# Mutating a minibinder against a Legionella Cache domain protein

The target is a single Cache domain-containing protein from Legionella israelensis. The site runs along its hydrophobic N-terminal helix, through a loop into the next helix, and onto nearby strands. All structures and binding effects here are model predictions, and none should be taken as an experimental finding.

Target sequence: MITNPLNKILFLILAVSFCLNAYGFDEETIKNSQLAVKMADNAISYYNQHGFKKTVAKINNNEPPFKVNEYTYTTLMNDHGIMLAHPAKPYLRNINLLKFYHTDPQGKKFIEKILYVAKKGGKWVHYHYRKPESKNHRKTHPKYIHPRILYIKPIPGTHLFFTVGFLTTAIH

Starting binder, 77 residues: SSGLEQAVDLLEQAMKEIPLKYGSVIAELLKDVILHAEVSYPDDDEEQEEIDRDKERAEKLLAELEAAIAALEAEDQ

Predicted starting complex, target first:
Amino acid sequence: MITNPLNKILFLILAVSFCLNAYGFDEETIKNSQLAVKMADNAISYYNQHGFKKTVAKINNNEPPFKVNEYTYTTLMNDHGIMLAHPAKPYLRNINLLKFYHTDPQGKKFIEKILYVAKKGGKWVHYHYRKPESKNHRKTHPKYIHPRILYIKPIPGTHLFFTVGFLTTAIH
Amino acid sequence: SSGLEQAVDLLEQAMKEIPLKYGSVIAELLKDVILHAEVSYPDDDEEQEEIDRDKERAEKLLAELEAAIAALEAEDQ
């Protein structure tokens, strides 16, 4: 019997989903990644509609569309490494992060990676996050180093880009 | 061992068998494969190379498919 194109499409969707799930991808990481992409698109739309000043104010106040749940956040940076807006770290606002981290080689490398990815048009920066220092000083122990992603979205026609990240909950 | 490779193989075959008017569904599935490749954490350089090859295959297929869809839509003017 000649197969119905709609039945082929349904089978394809299920088979691809099975292959991707059977490969063992972290489902929470995928959901967060999809959310980050949507947030970045909404951030671009907000910037285009409202401009720089309102965008900075919304990010600094941790307001939608730059925060959609308790774990998400958005920042605004320029291609020189200046943090133009940050929802949680007011001491970084309007600071050149390359200079701020001049005595922290890992922090400086992280900022350099962000700038490189932004120059290439986005998208993802992979990094390792350590939980805030514990009382027992186990910062370098492998179980306190977590793989993380940051989504980079340049604003077309500008020297600005958004970063969309997740405030760490431990990956357990 | 290679769910990304299997997914790309399925989508490549589907592009040959499914009518182009349904191509947007295949394009979205290719984008899903690319996302999975981009956010994965390979264990070693060999796994990273496999992921990169699968991602490159998916990107090429997506570009070809999007070009074909655009050509079809241009004919409908």
């Amino acid at each position: 019997m000649i197969t119905n194109p709609l039945n082929k499409i349904l089978f394809l969707i299920l088979a691809v989903s099975f292959c991707l799930n059977a490969y063992g991808f972290d489902e929470e990481t995928i959901k967060n990644s999809q959310l980050a992409v949507k947030m970045a698109d909404n951030a671009i739309s907000y910037y285009n509609q409202h401009g720089f000043k309102k965008t900075v104010a919304k990010i600094n106040n941790n307001e939608p569309p730059f925060k959609v749940n308790e774990y998400t956040y958005t920042t605004l940076m320029n291609d020189h490494g200046i943090m133009l807006a940050h929802p949680a770290k007011p001491y970084l606002r309007n600071i050149n992060l390359l200079k701020f981290y001049h005595t922290d080689p890992q922090g400086k490398k992280f900022i350099e990676k962000i700038l490189y990815v932004a120059k290439k048009g986005g998208k993802w920066v992979h990094y390792h996050y350590r939980k805030p220092e514990s009382k027992n000083h186990r910062k370098t122990h492998p179980k306190y180093i977590h793989p993380r992603i940051l989504y980079i979205k340049p604003i077309p026609g500008t020297h600005l880009f958004f970063t969309v990240g997740f405030l760490t909950t431990a990956i357990h | 061992s290679s769910g990304l490779e299997q997914a790309v193989d399925l989508l490549e075959q589907a592009m040959k068998e499914i009518p182009l008017k349904y191509g947007s569904v295949i394009a979205e599935l290719l984008k899903d494969v690319i996302l999975h490749a981009e956010v994965s954490y390979p264990d070693d350089d060999e796994e990273q190379e496999e992921i990169d090859r699968d991602k490159e295959r998916a990107e090429k297929l997506l570009a070809e498919l999007e070009a074909a869809i655009a050509a079809l839509e241009a004919e409908d003017q």

Each mutant is built on and compared with the reference, the best design so far. Mutations are always in the binder.

## 1. A7Q and D32H

Ala7, in the binder's first helix, packs on target Leu20, while Asp32, in its second, grazes target Leu20 and Gln34. Predicted affinity falls sharply. No reliable pose emerges, so crowding near Leu20 by either larger side chain is only a guess.

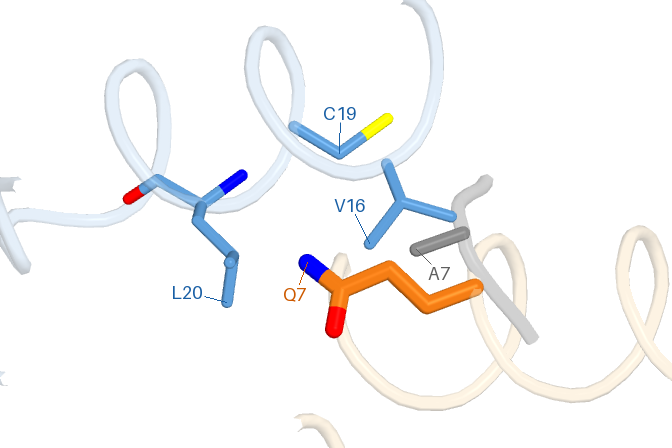
A7Q beside target Val16, Cys19 and Leu20, with the old side chain gray, the new one orange and target residues blue. Dashes in these pictures mark polar contacts in a single prediction; only those that persist from model to model count as bonds in the text.

## 2. Q6M and V25I

Gln6, in the first helix, rests on target Cys19, and Val25, in the second, on target Ile9 and Ile13. Predicted affinity is essentially unchanged. Met6 keeps its partner and Ile25 retains only Ile9, so the extra hydrophobic bulk apparently adds little.

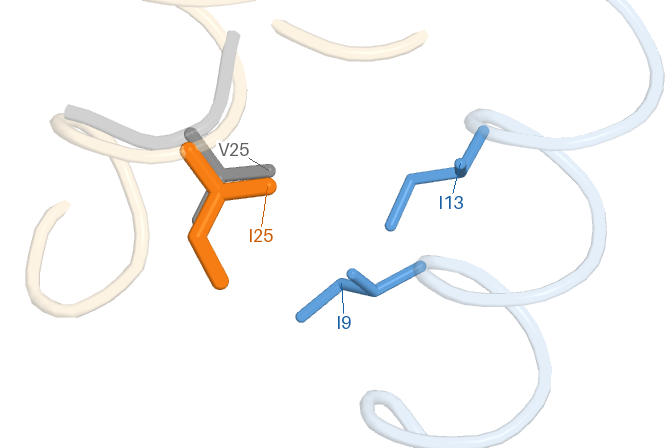
V25I with target Ile9 and Ile13.

## 3. V25L and S40A

Val25 meets the same two target isoleucines, and Ser40, at the end of the second helix, touches target Phe25. The pair is computed to be neutral. Leu25 keeps only Ile9 and Ala40 stays on Phe25, suggesting that the serine hydroxyl is dispensable.

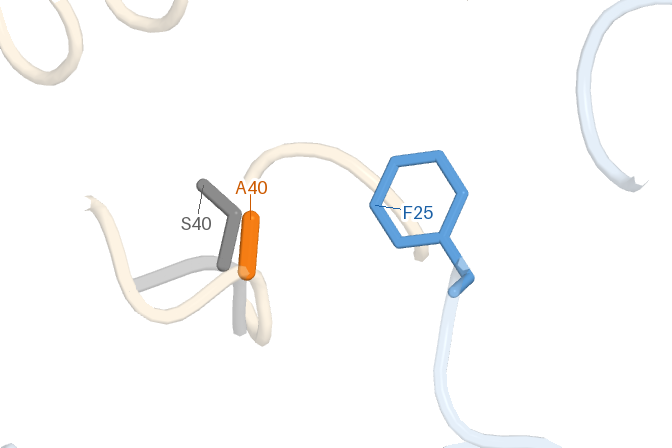
S40A with target Phe25.

## 4. H36A and S40M

His36, in the second helix, packs on target Leu20, Phe25 and Ile30, a turn from Ser40 on target Phe25. This mutant is predicted to bind more tightly and becomes the reference. Ala36 touches target Tyr23 and Phe25, and Met40 spreads across target Tyr23, Gly24 and Phe25. Removing the ring may let the target's loop settle against the flexible methionine, though neither mutation is tested alone.

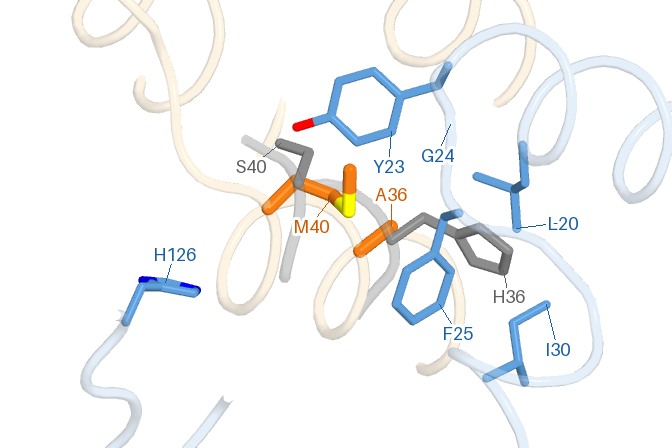
S40M and H36A with target Leu20, Tyr23, Gly24, Phe25 and Ile30.

## 5. D32Q and A36R

Asp32 now hydrogen-bonds to target Gln34, and Ala36 sits against target Tyr23 and Phe25. Predicted affinity falls. Gln32 has no stable partner, while Arg36 takes up the old histidine's contacts and forms a salt bridge with target Glu27. Binder Leu4 and Ala36's replacement both lack the Tyr23 contact, so bulk here may disturb the loop packing.

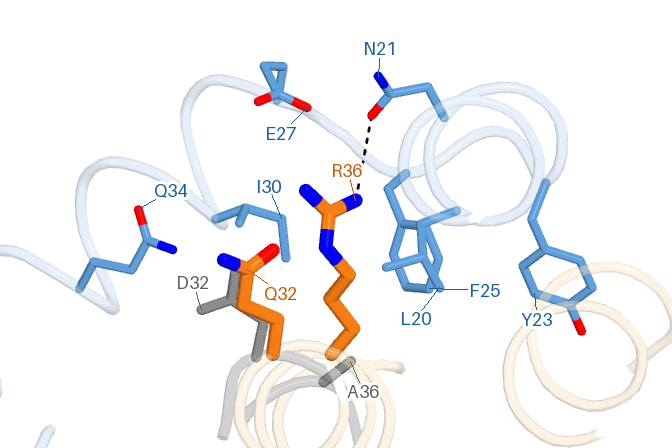
A36R and D32Q with target Leu20, Tyr23, Phe25, Glu27, Ile30 and Gln34.

## 6. I18M and E38W

Ile18, in the loop after the first helix, packs on target Lys8 and Ile9. Glu38, in the second helix, forms a salt bridge with target Lys123. The mutant is predicted to bind more weakly. Met18 keeps both partners, while Trp38 trades the charge pair for packing on target Trp124, plausibly a poor exchange.

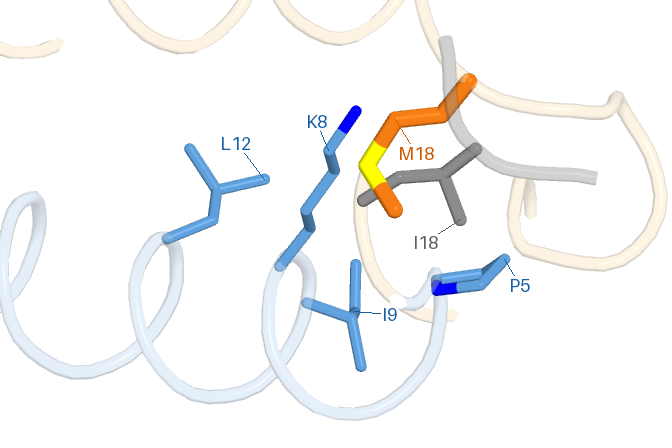
I18M with target Lys8, Ile9 and Leu12.

## 7. L35I, M40F and Y41L

Leu35, in the second helix, contacts target Phe25, Ser33 and Trp124. Met40 covers the target's loop, and Tyr41, just past the helix, lies on target His126 and His128. The combination is computed to be unfavorable. Ile35 packs only on target Gln34, Phe40 only on Phe25, and Leu41 merely brushes His128. All remain hydrophobic, so shape probably matters.

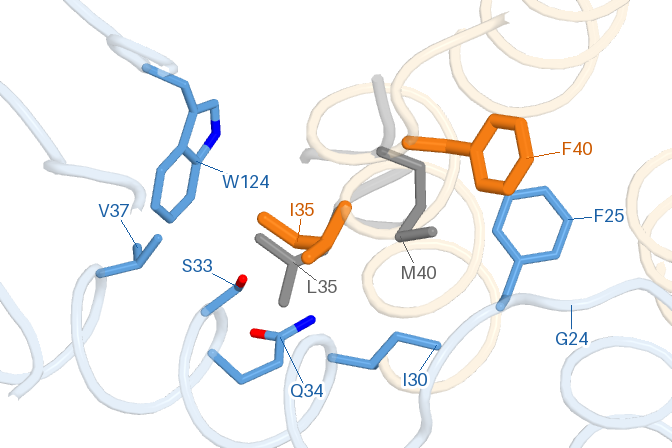
M40F and L35I with target Gly24, Phe25, Ser33, Gln34 and Trp124.

## 8. A14R, V39I and Y41F

Ala14, in the first helix, touches target Leu12, and Tyr41 the two target histidines. Val39, in the second helix, nestles among target Phe25, Trp124 and Ile149, with a backbone hydrogen bond to target His126. Predicted affinity drops. These contacts all persist and Ile39 adds target Thr29, leaving no obvious explanation.

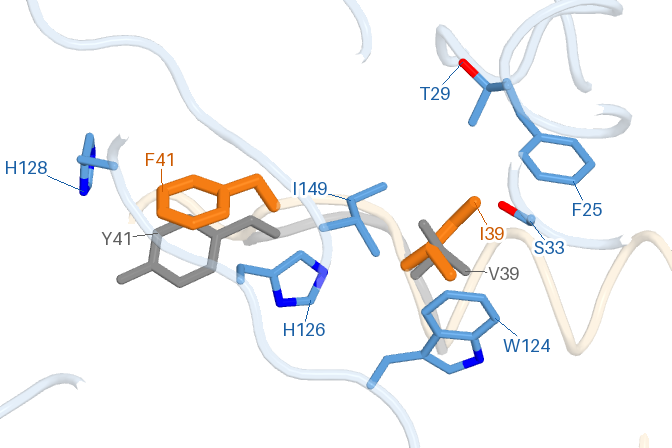
V39I and Y41F with target Phe25, Thr29, Trp124, His126, His128 and Ile149.

## 9. L4V, L29Y and V39L

Leu4, early in the first helix, packs on target Tyr23. Leu29, in the second, meets target Leu12, Ile13 and Val16, and Val39 occupies its hydrophobic pocket. The mutant is predicted to bind much more weakly. Val4 loses its partner, Tyr29 loses Leu12, and Leu39 adds target Ser33. Poorer packing along the target's N-terminal helix may contribute.

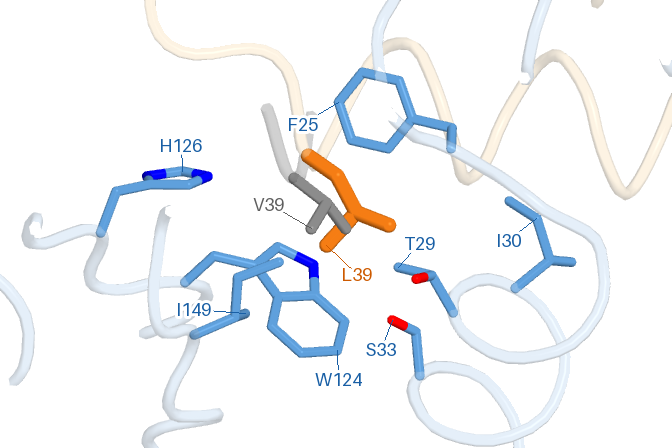
V39L with target Phe25, Ser33, Trp124, His126 and Ile149.

## 10. G3F, P19Y and L35Q

Gly3, in the first helix, skims target Cys19 and Tyr23, and loop residue Pro19 skims target Pro5. Leu35 lies against target Phe25, Ser33 and Trp124. Predicted affinity falls steeply, and the binder's placement becomes uncertain. A polar amide may suit that aromatic patch poorly, but replacing glycine and proline could also alter the binder's backbone.

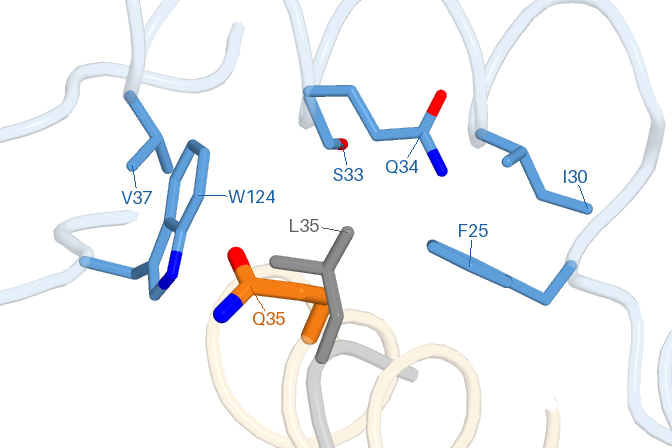
L35Q, overlaid on the reference pose, with target Phe25, Ser33, Gln34 and Trp124.

## 11. V25I and D32T

Val25 packs on target Ile9 and Ile13, and Asp32 hydrogen-bonds to target Gln34. Predicted affinity rises, and both mutations join the reference. Ile25 contacts only Ile9, while Thr32 keeps the hydrogen bond and adds packing on target Ile30. Threonine's hydroxyl and methyl seem suited to this mixed surface. The neutral second mutant, which also carried V25I, points toward D32T without isolating it.

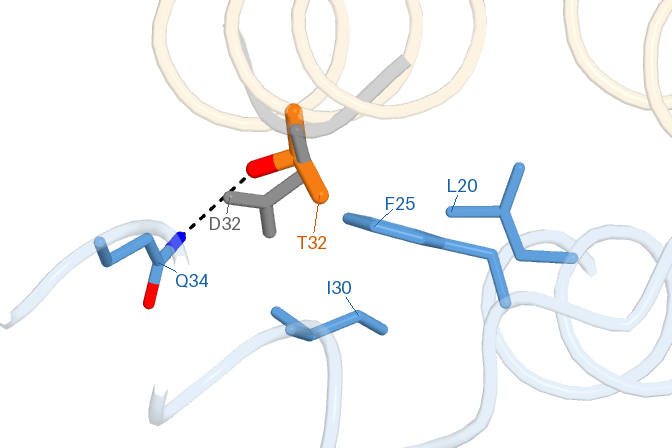
D32T with target Ile30 and Gln34.

## 12. E17Q, I25L and V39H

Glu17, in the first helix, lightly touches target Lys8. Ile25 rests on target Ile9, and Val39 sits in its pocket. The set is computed to be strongly unfavorable. Gln17 has no lasting contact and Leu25 keeps Ile9. His39 hydrogen-bonds to target Ser33 and His126, but binder Met40 loses target Gly24 and Phe25, perhaps displaced by the neighboring ring.

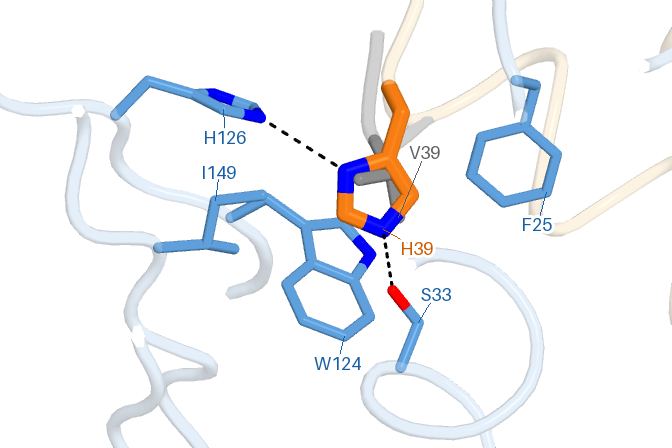
V39H with target Phe25, Ser33, Trp124, His126 and Ile149.

## 13. A14I, E38T and V39A

Ala14 touches target Leu12, Glu38 pairs with target Lys123, and Val39 packs on target Phe25, Trp124 and Ile149. The mutant is predicted to bind far more weakly, and no dependable pose is found. Losing the charge while underfilling the pocket is one possible cause, and crowding at Leu12 is another.

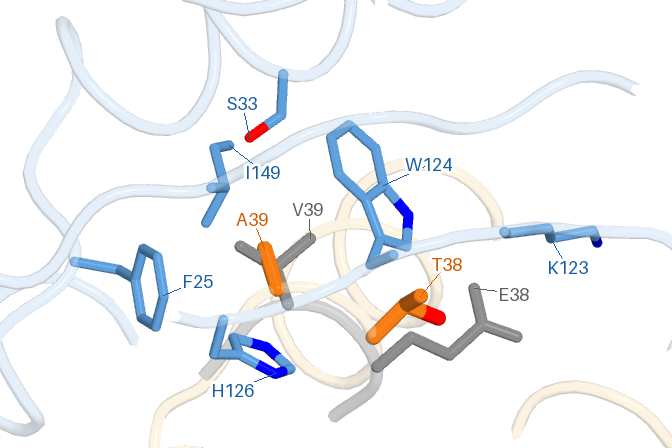
V39A and E38T with target Phe25, Lys123, Trp124 and Ile149.

## 14. A36H and D54L

Ala36 contacts target Tyr23 and Phe25, whereas Asp54, in the third helix, has no regular target partner. Predicted affinity falls substantially. His36 returns to target Leu20, Phe25 and Ile30, and binder Leu35 and Val39 both lose Phe25. As with arginine, bulk seems to disrupt neighboring packing, although Leu54, still off the interface, could affect the fold.

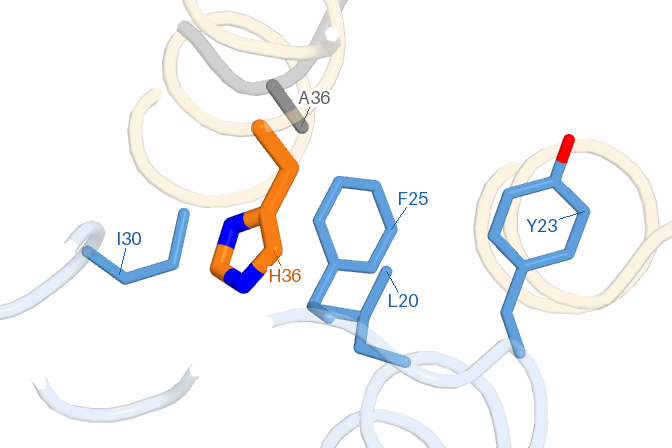
A36H with target Leu20, Tyr23, Phe25 and Ile30.

## 15. G3L, I25D and T32Q

Gly3 grazes target Cys19 and Tyr23, Ile25 touches target Ile9, and Thr32 engages target Ile30 and Gln34. Predicted affinity holds about level, and the reference stays. Leu3 packs on target Ala22 and Tyr23, Asp25 still meets Ile9, and Gln32 keeps only glancing contacts. Gains may offset losses, and binder position 25 appears tolerant even of charge.

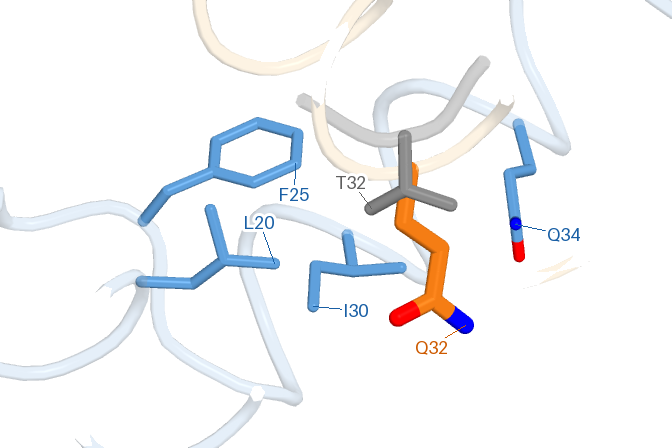
T32Q with target Leu20, Phe25, Ile30 and Gln34.

## 16. I18V, V33K and E38Q

Ile18 lies on target Lys8 and Ile9, Val33, in the second helix, on target Leu20, and Glu38 pairs with target Lys123. These mutations are computed to be highly unfavorable, with no trustworthy pose. Placing a charge against leucine and removing the salt bridge are both plausible costs.

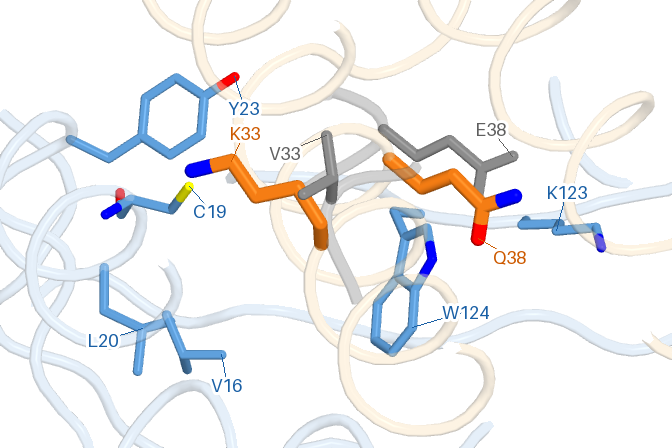
V33K and E38Q with target Leu20, Lys123 and Trp124.

## 17. Q6M, I18V and P42A

Gln6 touches target Cys19, Ile18 touches target Lys8 and Ile9, and Pro42, in the loop after the second helix, has no consistent target contact. The mutant is predicted to bind more tightly and becomes the reference. Met6 stays on Cys19, Val18 keeps only Ile9, and Ala42 remains free. Binder Tyr22 gains target Leu6 as Tyr41 slips from target His126, but these shifts do not clearly explain the gain.

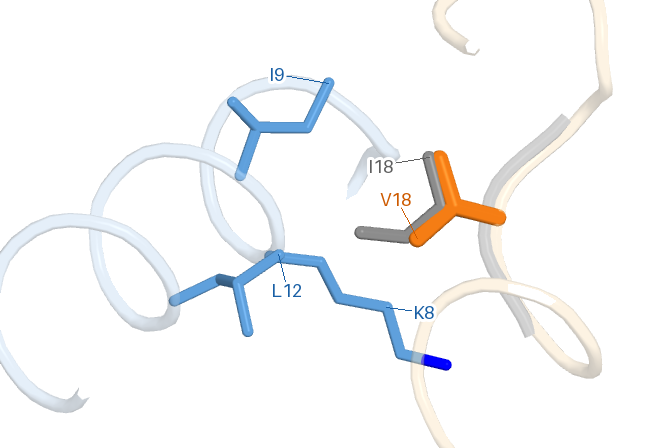
I18V with target Lys8, Ile9 and Leu12.

## 18. L4F, V39F and Y41F

Leu4 packs on target Tyr23, Val39 fills its pocket, and Tyr41 now only brushes target His126. Predicted affinity drops sharply. Phe4 adds target Leu20, Phe39 adds packing on target Thr29 and His126, and Phe41 moves to Tyr23. Binder Ala36 loses Tyr23 and Met40 loses target Gly24, so the rings may push the helix out of its preferred seat.

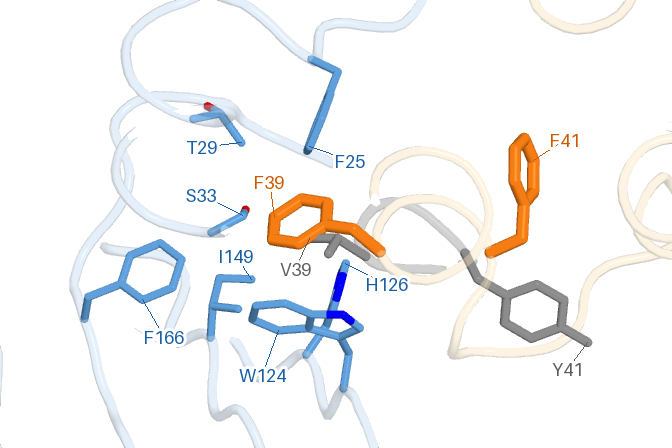
V39F and Y41F with target Phe25, Thr29, Trp124, His126 and Ile149.

## The best design and what the target wants

Mutant 17 is the best overall, carrying Q6M, I18V, V25I, D32T, H36A, S40M and P42A. It is predicted to bind far more tightly than the starting binder, with a confidently modelled interface.

Final sequence: SSGLEMAVDLLEQAMKEVPLKYGSIIAELLKTVILAAEVMYADDDEEQEEIDRDKERAEKLLAELEAAIAALEAEDQ

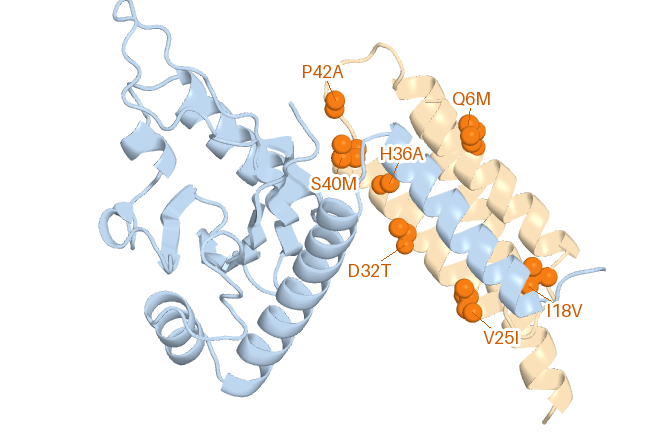
The final complex, with the target pale blue, the binder pale orange and side chains that differ from the start as orange spheres.

The predictions favor a largely nonpolar face along the target's N-terminal helix, supplied by binder Leu4, Met6, Leu10, Leu11, Ala14, Val18, Pro19, Tyr22 and Leu29. Position 25 accepts varied side chains.

Around target Tyr23 and Phe25, they favor a small binder residue at 36 with a flexible methionine at 40. Binder Leu35 and Val39 bridge target Phe25 and Trp124, and Glu38 supplies the charge for target Lys123. Threonine at 32 suits the surface by target Ile30 and Gln34, though it does not appear essential.

The changes to avoid are bulk at binder position 36, loss of the acid at 38, and replacement of Leu35 or Val39, even by similar hydrophobic residues. Each comes with weaker predicted binding, but always alongside other mutations, so the individual preferences remain inferences.